User: What is the target, and where does the binder sit?
The target sequence is: MKAEFFQPENTNPFKLPLFESKVPCGFPSPCEPHIKKRLNAHDYLVDQEDATYFVSVCGLSLVDMGILPGDIAVVNKALAMEAKIGNVVLAVIDGEFTLKILTLGEDGFPLLQVANQDMQPIQIKEGMDFQIWGVVTGIFRRL
The starting 71-residue minibinder is: MEIEAERVTRTKKGTLYRARVRYVDDDGRVYLSLAFWFVKNKPLSREEAEEYVRRKMPSFLRILERFLRRQ

Predicted complex (target, then binder):
């Protein structure tokens, strides 16, 4: 599956209710939802529209954190230089775009971490380089 | 193209550098911005680090171009 880049467009400015009460995911329980604020999904997910791209997820490197093939990652490329430890980033390494978790490893050098027990992280060492194109700020999935 | 490089960390196993790379269109809008990270075993001046990144950018742009054309 190819990774695809799309710029977001907000054609529906209306906000929808966000319930204050959390809904349990296990056993059914009585919940009385309280609407405290309203939410537009585009505005929630997209902070800098002109710098944000939607990118299809096509690999399994982050499956153990719930990011699955077919998901859409919300990537803010204006945050590339400001990426922080723990961020999911869209990186280029070994000639390929990939999603990784930016962490620190040996000697305080970057470790491009995965969330998949069957895959190995990439420790950055002498002679290596990589580029961060943007920071993933959200994920959405149509069920 | 604007490149600004900095030294992040020096250890006995090398020096970590980070560089901001920006391309700006005729209207002043940044249309490509990225963070370039690399490790060298000997110290580089700022100018040397920026030149390293400048030499690497054509390869990155070809990767990006191929990626976009697969669409």
């Amino acid at each position: 599956m190819k990774a695809e880049f799309f710029q977001p467009e907000n054609t529906n400015p209306f906000k929808l209710p966000l319930f204050e009460s959390k809904v349990p995911c296990g056993f059914p329980s009585p919940c009385e939802p309280h609407i405290k604020k309203r939410l537009n999904a585009h505005d929630y997910l997209v902070d800098q529209e002109d710098a944000t791209y939607f990118v299809s997820v096509c690999g399994l490197s982050l499956v153990d954190m719930g990011i699955l093939p077919g998901d859409i990652a919300v990537v803010n490329k204006a945050l590339a230089m400001e990426a922080k430890i723990g961020n999911v980033v869209l990186a280029v390494i070994d000639g390929e775009f990939t999603l990784k978790i930016l962490t620190l490893g040996e000697d305080g050098f970057p470790l491009l971490q995965v969330a998949n027990q069957d895959m190995q992280p990439i420790q950055i060492k002498e002679g290596m380089d990589f580029q961060i194109w943007g920071v993933v700020t959200g994920i959405f999935r149509r069920l | 193209m604007e490149i600004e490089a900095e030294r992040v960390t020096r250890t006995k196993k090398g020096t970590l550098y980070r560089a901001r790379v920006r391309y700006v269109d005729d209207d002043g809008r940044v249309y490509l911005s990225l963070a370039f990270w690399f490790v060298k075993n000997k110290p580089l001046s700022r100018e040397e680090a920026e030149e390293y990144v400048r030499r690497k950018m054509p390869s990155f742009l070809r990767i990006l171009e191929r990626f976009l054309r697969r669409q």

Expert: The target is the error-prone repair protein UmuD from Methyloglobulus sp., possibly a single domain of it. The binder's fourth strand pairs with target G127 to I132, while its helix lies near target V92 and F97. All structures and binding outcomes here are computer predictions, not measurements.

User: Mutations are in the binder, and the parent is the best design so far. Claim: V39→I is predicted to bind better than the parent. Agree or disagree?

Expert: Disagree; it is predicted to bind worse. V39, in strand 4, meets target F109, K125 and E126 and makes backbone hydrogen bonds with G127 and M128. The candidate cannot be placed reliably, so one extra carbon may be too much.

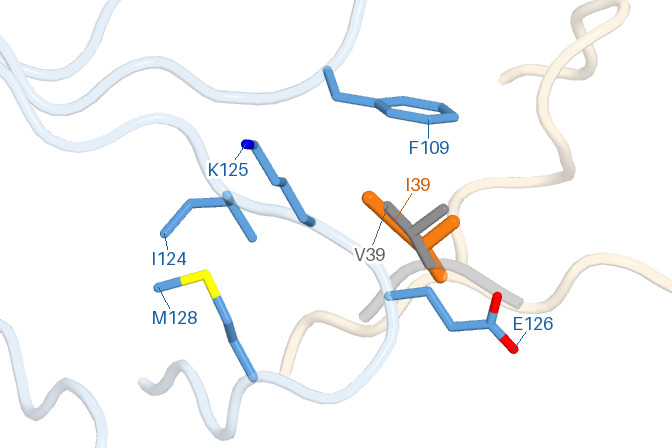
V39→I near target F109, K125 and E126, with the old side chain gray, the new one orange and target residues blue. The close-ups each come from a single predicted structure, whose polar contacts are dashed; the text follows the consensus of the predictions, so the two can differ.

User: E6→R/L34→I: keep or toss?

Expert: Toss; predicted binding worsens sharply. E6, in strand 1, only grazes target M81, while loop residue L34 rests against Q131. The candidate's placement is uncertain, and neither mutation can be blamed alone.

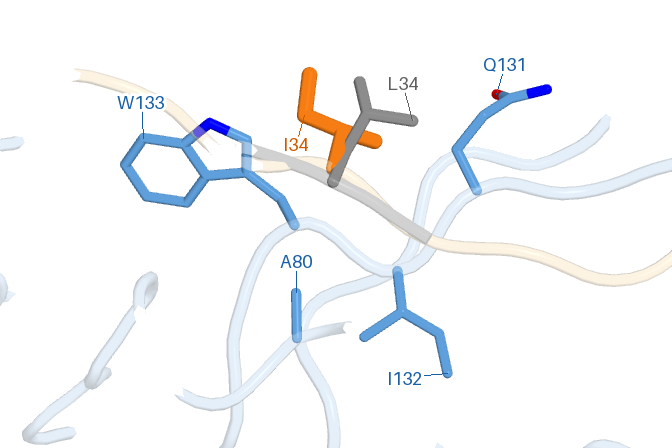
L34→I, overlaid on the parent's pose, near target Q131 and W133.

User: Would the binder be expected to bind better or worse after L34→P/S59→E?

Expert: Better, by prediction, and this becomes the parent. P34 retains target Q131 and adds W133. In the helix, S59 has no steady contact, whereas E59 brushes target G95 and Q131. Proline may stiffen the loop entering strand 4, but the two effects cannot be separated.

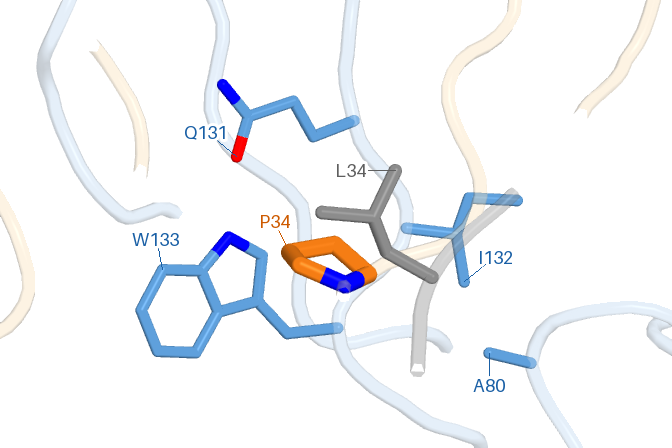
L34→P near target Q131 and W133.

User: Report the expected binding outcome of W37→H.

Expert: Likely impaired. W37, in strand 4, lies against target P110, F130 and I132. Histidine keeps the backbone bond to F130 but loses P110, and the binder shifts. Its smaller, more polar ring probably fills this hydrophobic patch less well.

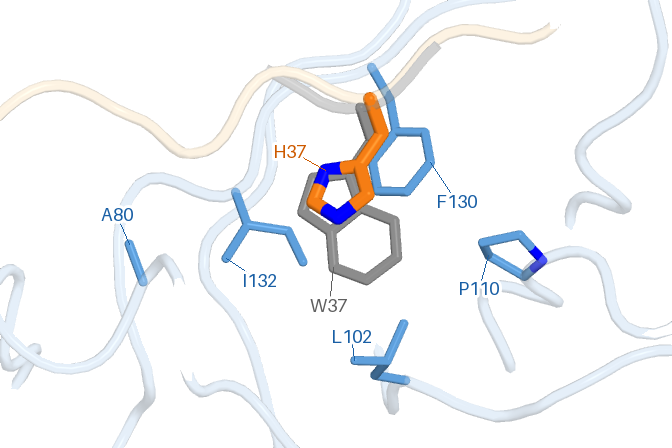
W37→H near target P110, F130 and I132.

User: Claim: F36→L improves predicted binding. Agree or disagree?

Expert: Agree, and it is carried forward. This strand 4 side chain moves from target Q131 to D129. A smaller aliphatic group may fit more comfortably, though the contacts don't explain the gain, since the helix loses some with target F97 and W133.

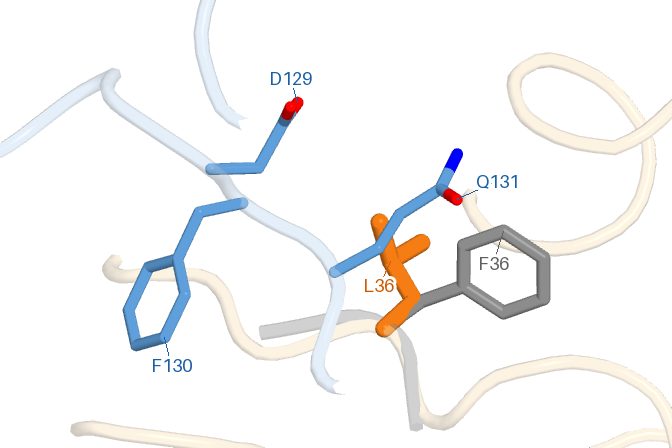
F36→L near target D129 and Q131.

User: W37→Q: keep or toss?

Expert: Toss; predicted binding falls steeply. In this parent, tryptophan touches target L102, F130 and I132. With glutamine there is no dependable binding arrangement, which suggests that a flexible amide cannot replace the broad aromatic surface.

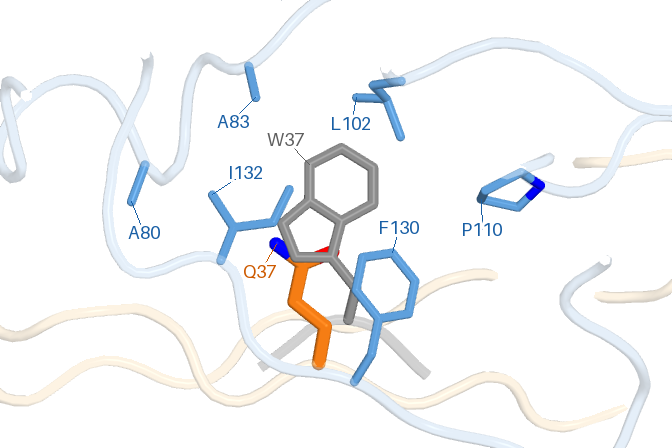
W37→Q, overlaid on the parent's pose, near target L102, F130 and I132.

User: Better or worse after V39→S?

Expert: Much worse, the model predicts. Serine retains only target F109, losing K125, E126 and both backbone bonds. Valine favors strand geometry and supplies a compact nonpolar surface, so it probably secures this end of the pairing.

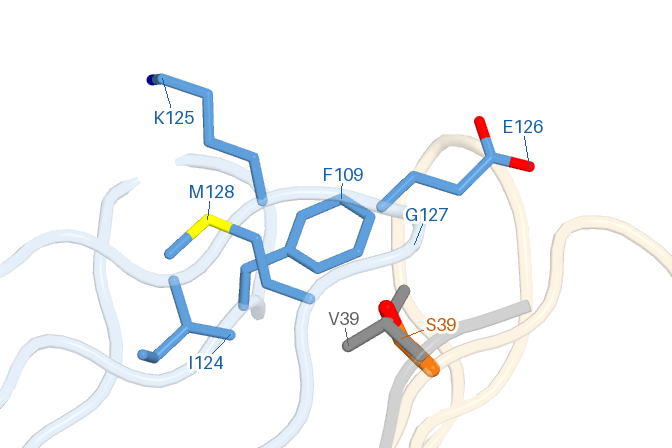
V39→S near target F109, G127 and M128.

User: Report the expected outcome of K13→Q.

Expert: Likely weaker than the parent. Both side chains reach from a binder loop to target D107 and F109, though nearby binder T11 loses F109. Lysine's positive charge may suit the acidic D107, even without a modelled salt bridge.

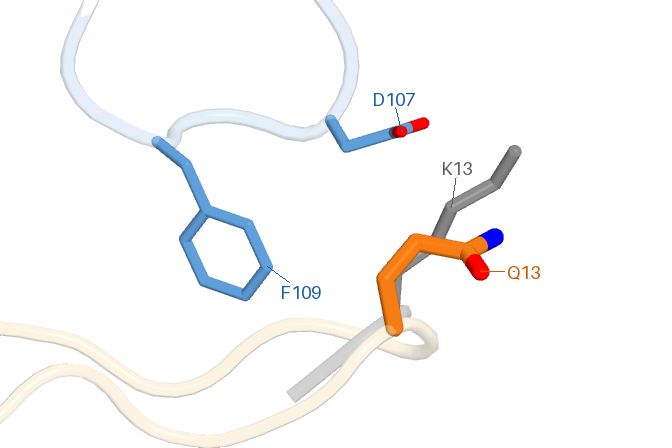
K13→Q near target D107 and F109.

User: Claim: P34→N/A35→V is the better predicted binder. Agree or disagree?

Expert: Disagree; predicted binding drops. N34 hydrogen-bonds to target Q131 but gives up W133. V35, in strand 4, keeps alanine's contacts with target A80 and M81 and its backbone bond to I132. The binder shifts, perhaps from losing proline's rigidity or adding valine's bulk.

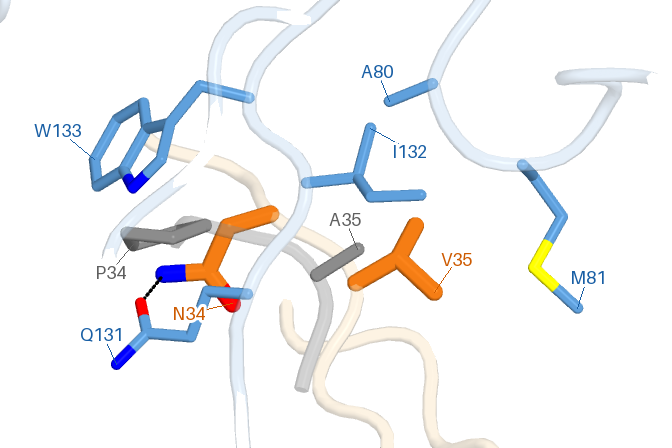
P34→N/A35→V near target A80, M81, Q131 and W133.

User: L16→F: keep or toss?

Expert: Toss; the predicted loss is large. L16, in strand 2, touches target P110, and phenylalanine reaches F109 as well. That added contact doesn't explain the drop, although a rigid ring might fit awkwardly here.

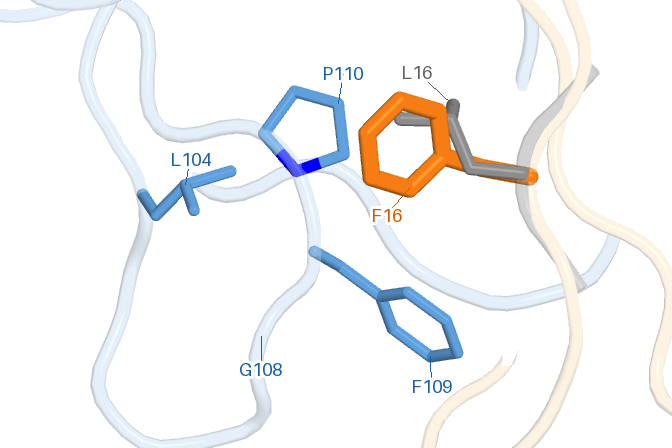
L16→F near target F109 and P110.

User: Would K13→L/R18→W bind better or worse?

Expert: Far worse, as modelled. K13 meets target D107 and F109, while R18, in strand 2, lies along target M81 and hydrogen-bonds to its backbone. The candidate has no trustworthy placement. Two positive charges disappear together, so the cause is unresolved.

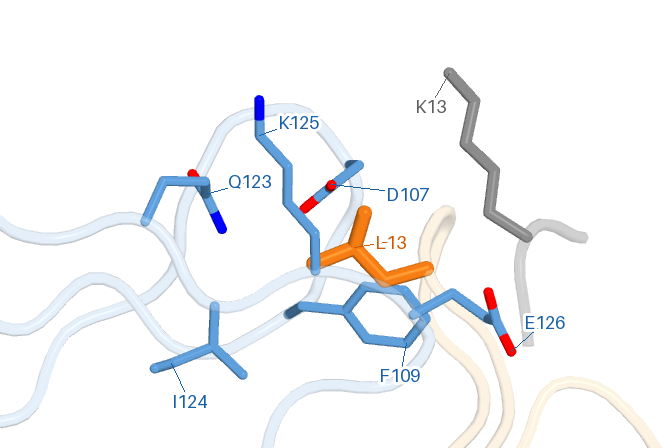
K13→L, overlaid on the parent's pose, near target D107 and F109.

User: Report the expected outcome of A35→F/L36→K.

Expert: Likely severely impaired, with no reliable bound position. In the parent, A35 sits against target A80 and M81, and L36 against D129. Phenylalanine may crowd the paired strands, but lysine could also contribute.

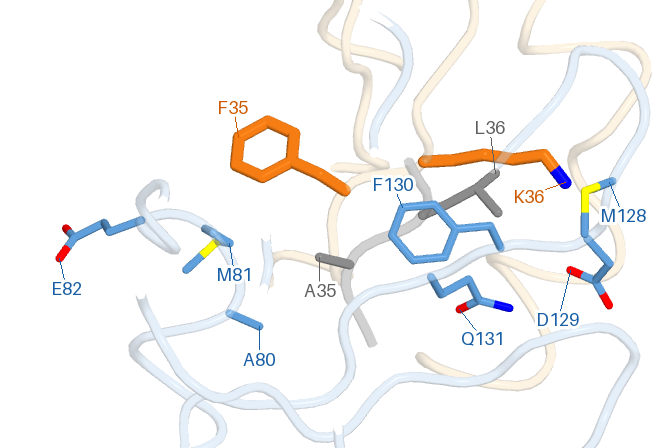
A35→F/L36→K near target A80, M81 and D129.

User: Claim: K13→W beats the parent in predicted binding. Agree or disagree?

Expert: Disagree; it is predicted to be weaker. Tryptophan touches the same target residues, D107 and F109. As with glutamine, the contacts persist while the charge goes, which supports an electrostatic role for lysine.

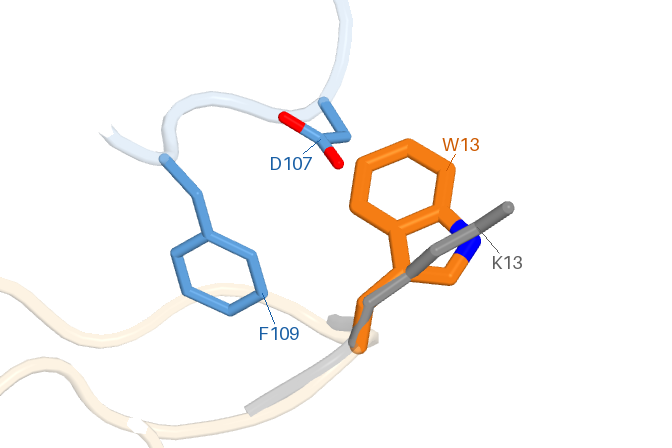
K13→W near target D107 and F109.

User: V39→D/N41→H: keep or toss?

Expert: Toss; expected binding is far poorer, and the placement is uncertain. In the parent, V39 and loop residue N41 both touch target E126. Aspartate would put a negative charge beside that glutamate and the nonpolar F109, a plausible penalty, though histidine's share is unknown.

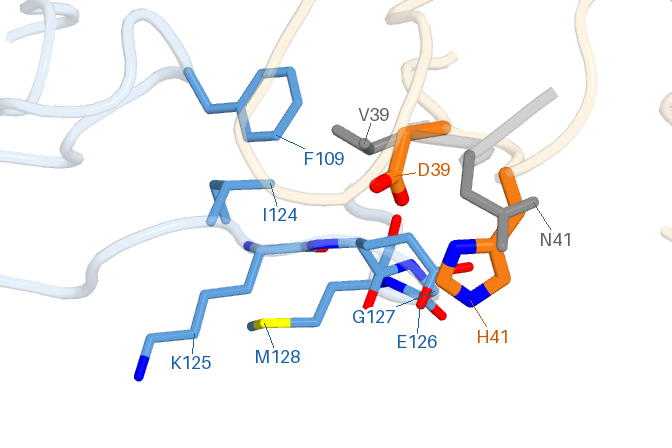
V39→D/N41→H, overlaid on the parent's pose, near target F109 and E126.

User: Better or worse after L36→R?

Expert: Worse, according to the prediction. Arginine turns leucine's contact with target D129 into a salt bridge and also reaches Q131. However, binder F38 loses D129, and V39 loses K125 and its backbone bond to G127. The charge pair seems to come at the expense of strand pairing.

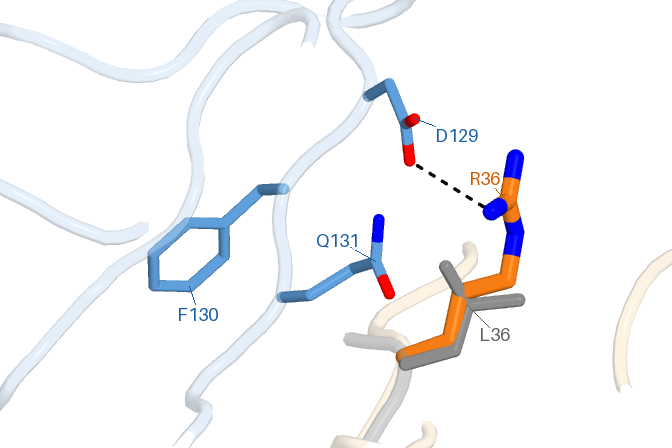
L36→R near target D129 and Q131.

User: Report the expected outcome of T15→V/R20→Q.

Expert: Likely improved, making this the new parent. Both positions are in strand 2. Position 15 skims target F109 either way, and Q20 keeps M81 but loses arginine's hydrogen bond to the K77 backbone. Binder I63 regains target W133. Valine may steady the strand, but neither mutation is tested alone.

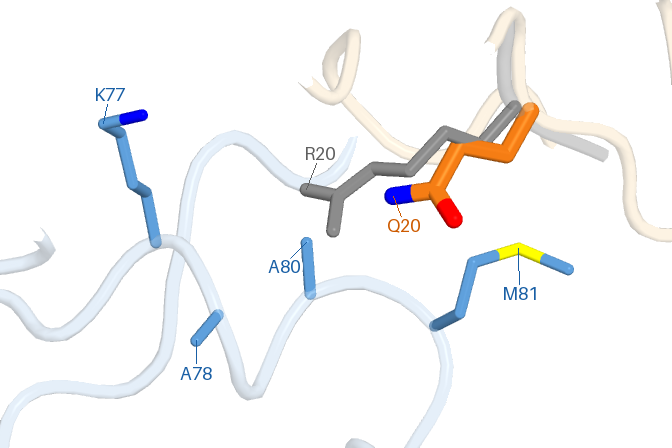
R20→Q near target K77 and M81.

User: Claim: F60→I strengthens predicted binding. Agree or disagree?

Expert: Agree, and it joins the parent. By this stage F60, in the helix, has no consistent target contact, whereas isoleucine settles against target Q131. The more compact side chain may let the helix sit better against the paired strands.

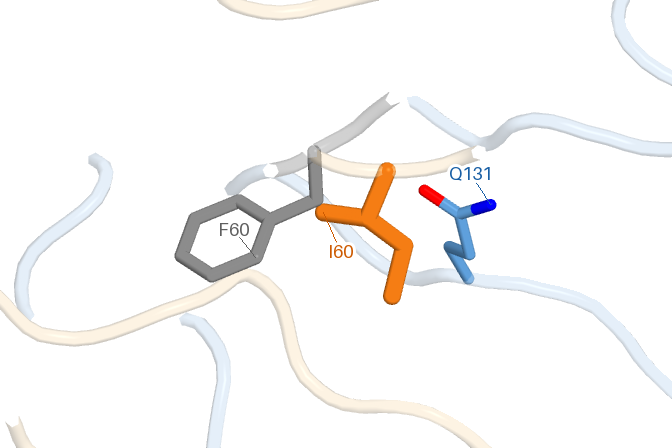
F60→I near target Q131.

User: L16→I/P34→W: keep or toss?

Expert: Toss; predicted binding is much weaker, with no convincing placement. In the parent, L16 covers target F109 and P110, and P34 meets W133. Either the altered branching at 16 or the bulkier, less constrained residue at 34 could be responsible.

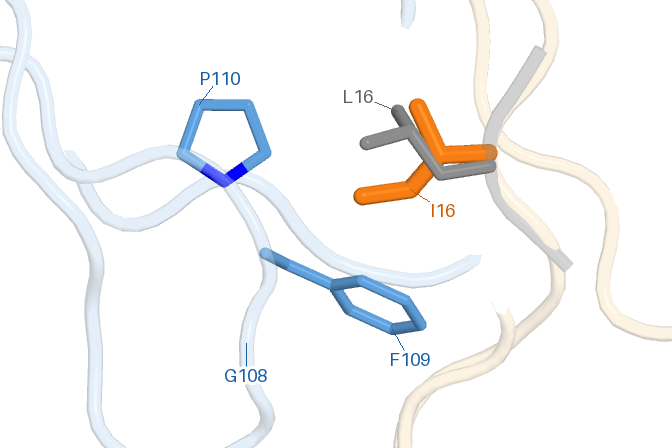
L16→I, overlaid on the parent's pose, near target F109 and P110.

User: Would W37→Q bind better or worse on this parent?

Expert: Far worse again, by prediction. Tryptophan here contacts target P110, F130 and I132, and the glutamine candidate cannot be positioned with any certainty. The intervening gains apparently don't make up for losing that ring.

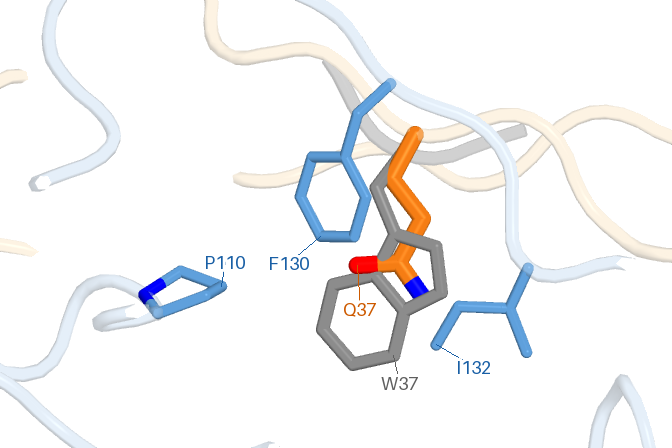
W37→Q, overlaid on the parent's pose, near target P110, F130 and I132.

User: Which design comes out best overall?

Expert: The one carrying T15→V/R20→Q/L34→P/F36→L/S59→E/F60→I. It is predicted to bind far better than the start, with a confidently modelled interface.
Its sequence is: MEIEAERVTRTKKGVLYRAQVRYVDDDGRVYLSPALWFVKNKPLSREEAEEYVRRKMPEILRILERFLRRQ

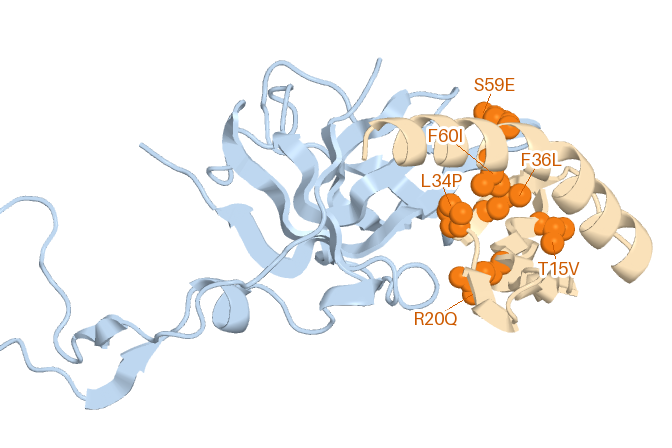
The final complex, with the target pale blue, the binder pale orange and side chains that differ from the start as orange spheres.

User: What does this target want from a binder?

Expert: The predictions favor a closely paired strand, with binder positions 35, 37 and 39 making backbone bonds to target I132, F130, M128 and G127. They favor tryptophan at 37 against target P110, F130 and I132, valine at 39 beside F109, and leucine at 36 beside D129. Alanine at 35 and proline at 34 also look suitable, though they are only varied alongside other mutations.

Around that strand, the predictions favor binder K13 near target D107, L16 over F109 and P110, and I60 against Q131. The best design also has binder Y52 and K56 bonded to target D129, and nonpolar helix residues against F5, F97 and W133, but those binder positions are untested.

They argue against smaller polar residues at 37, a larger or polar residue at 39, phenylalanine at 16, an uncharged residue at 13, and a salt bridge from 36 that loosens the backbone pairing.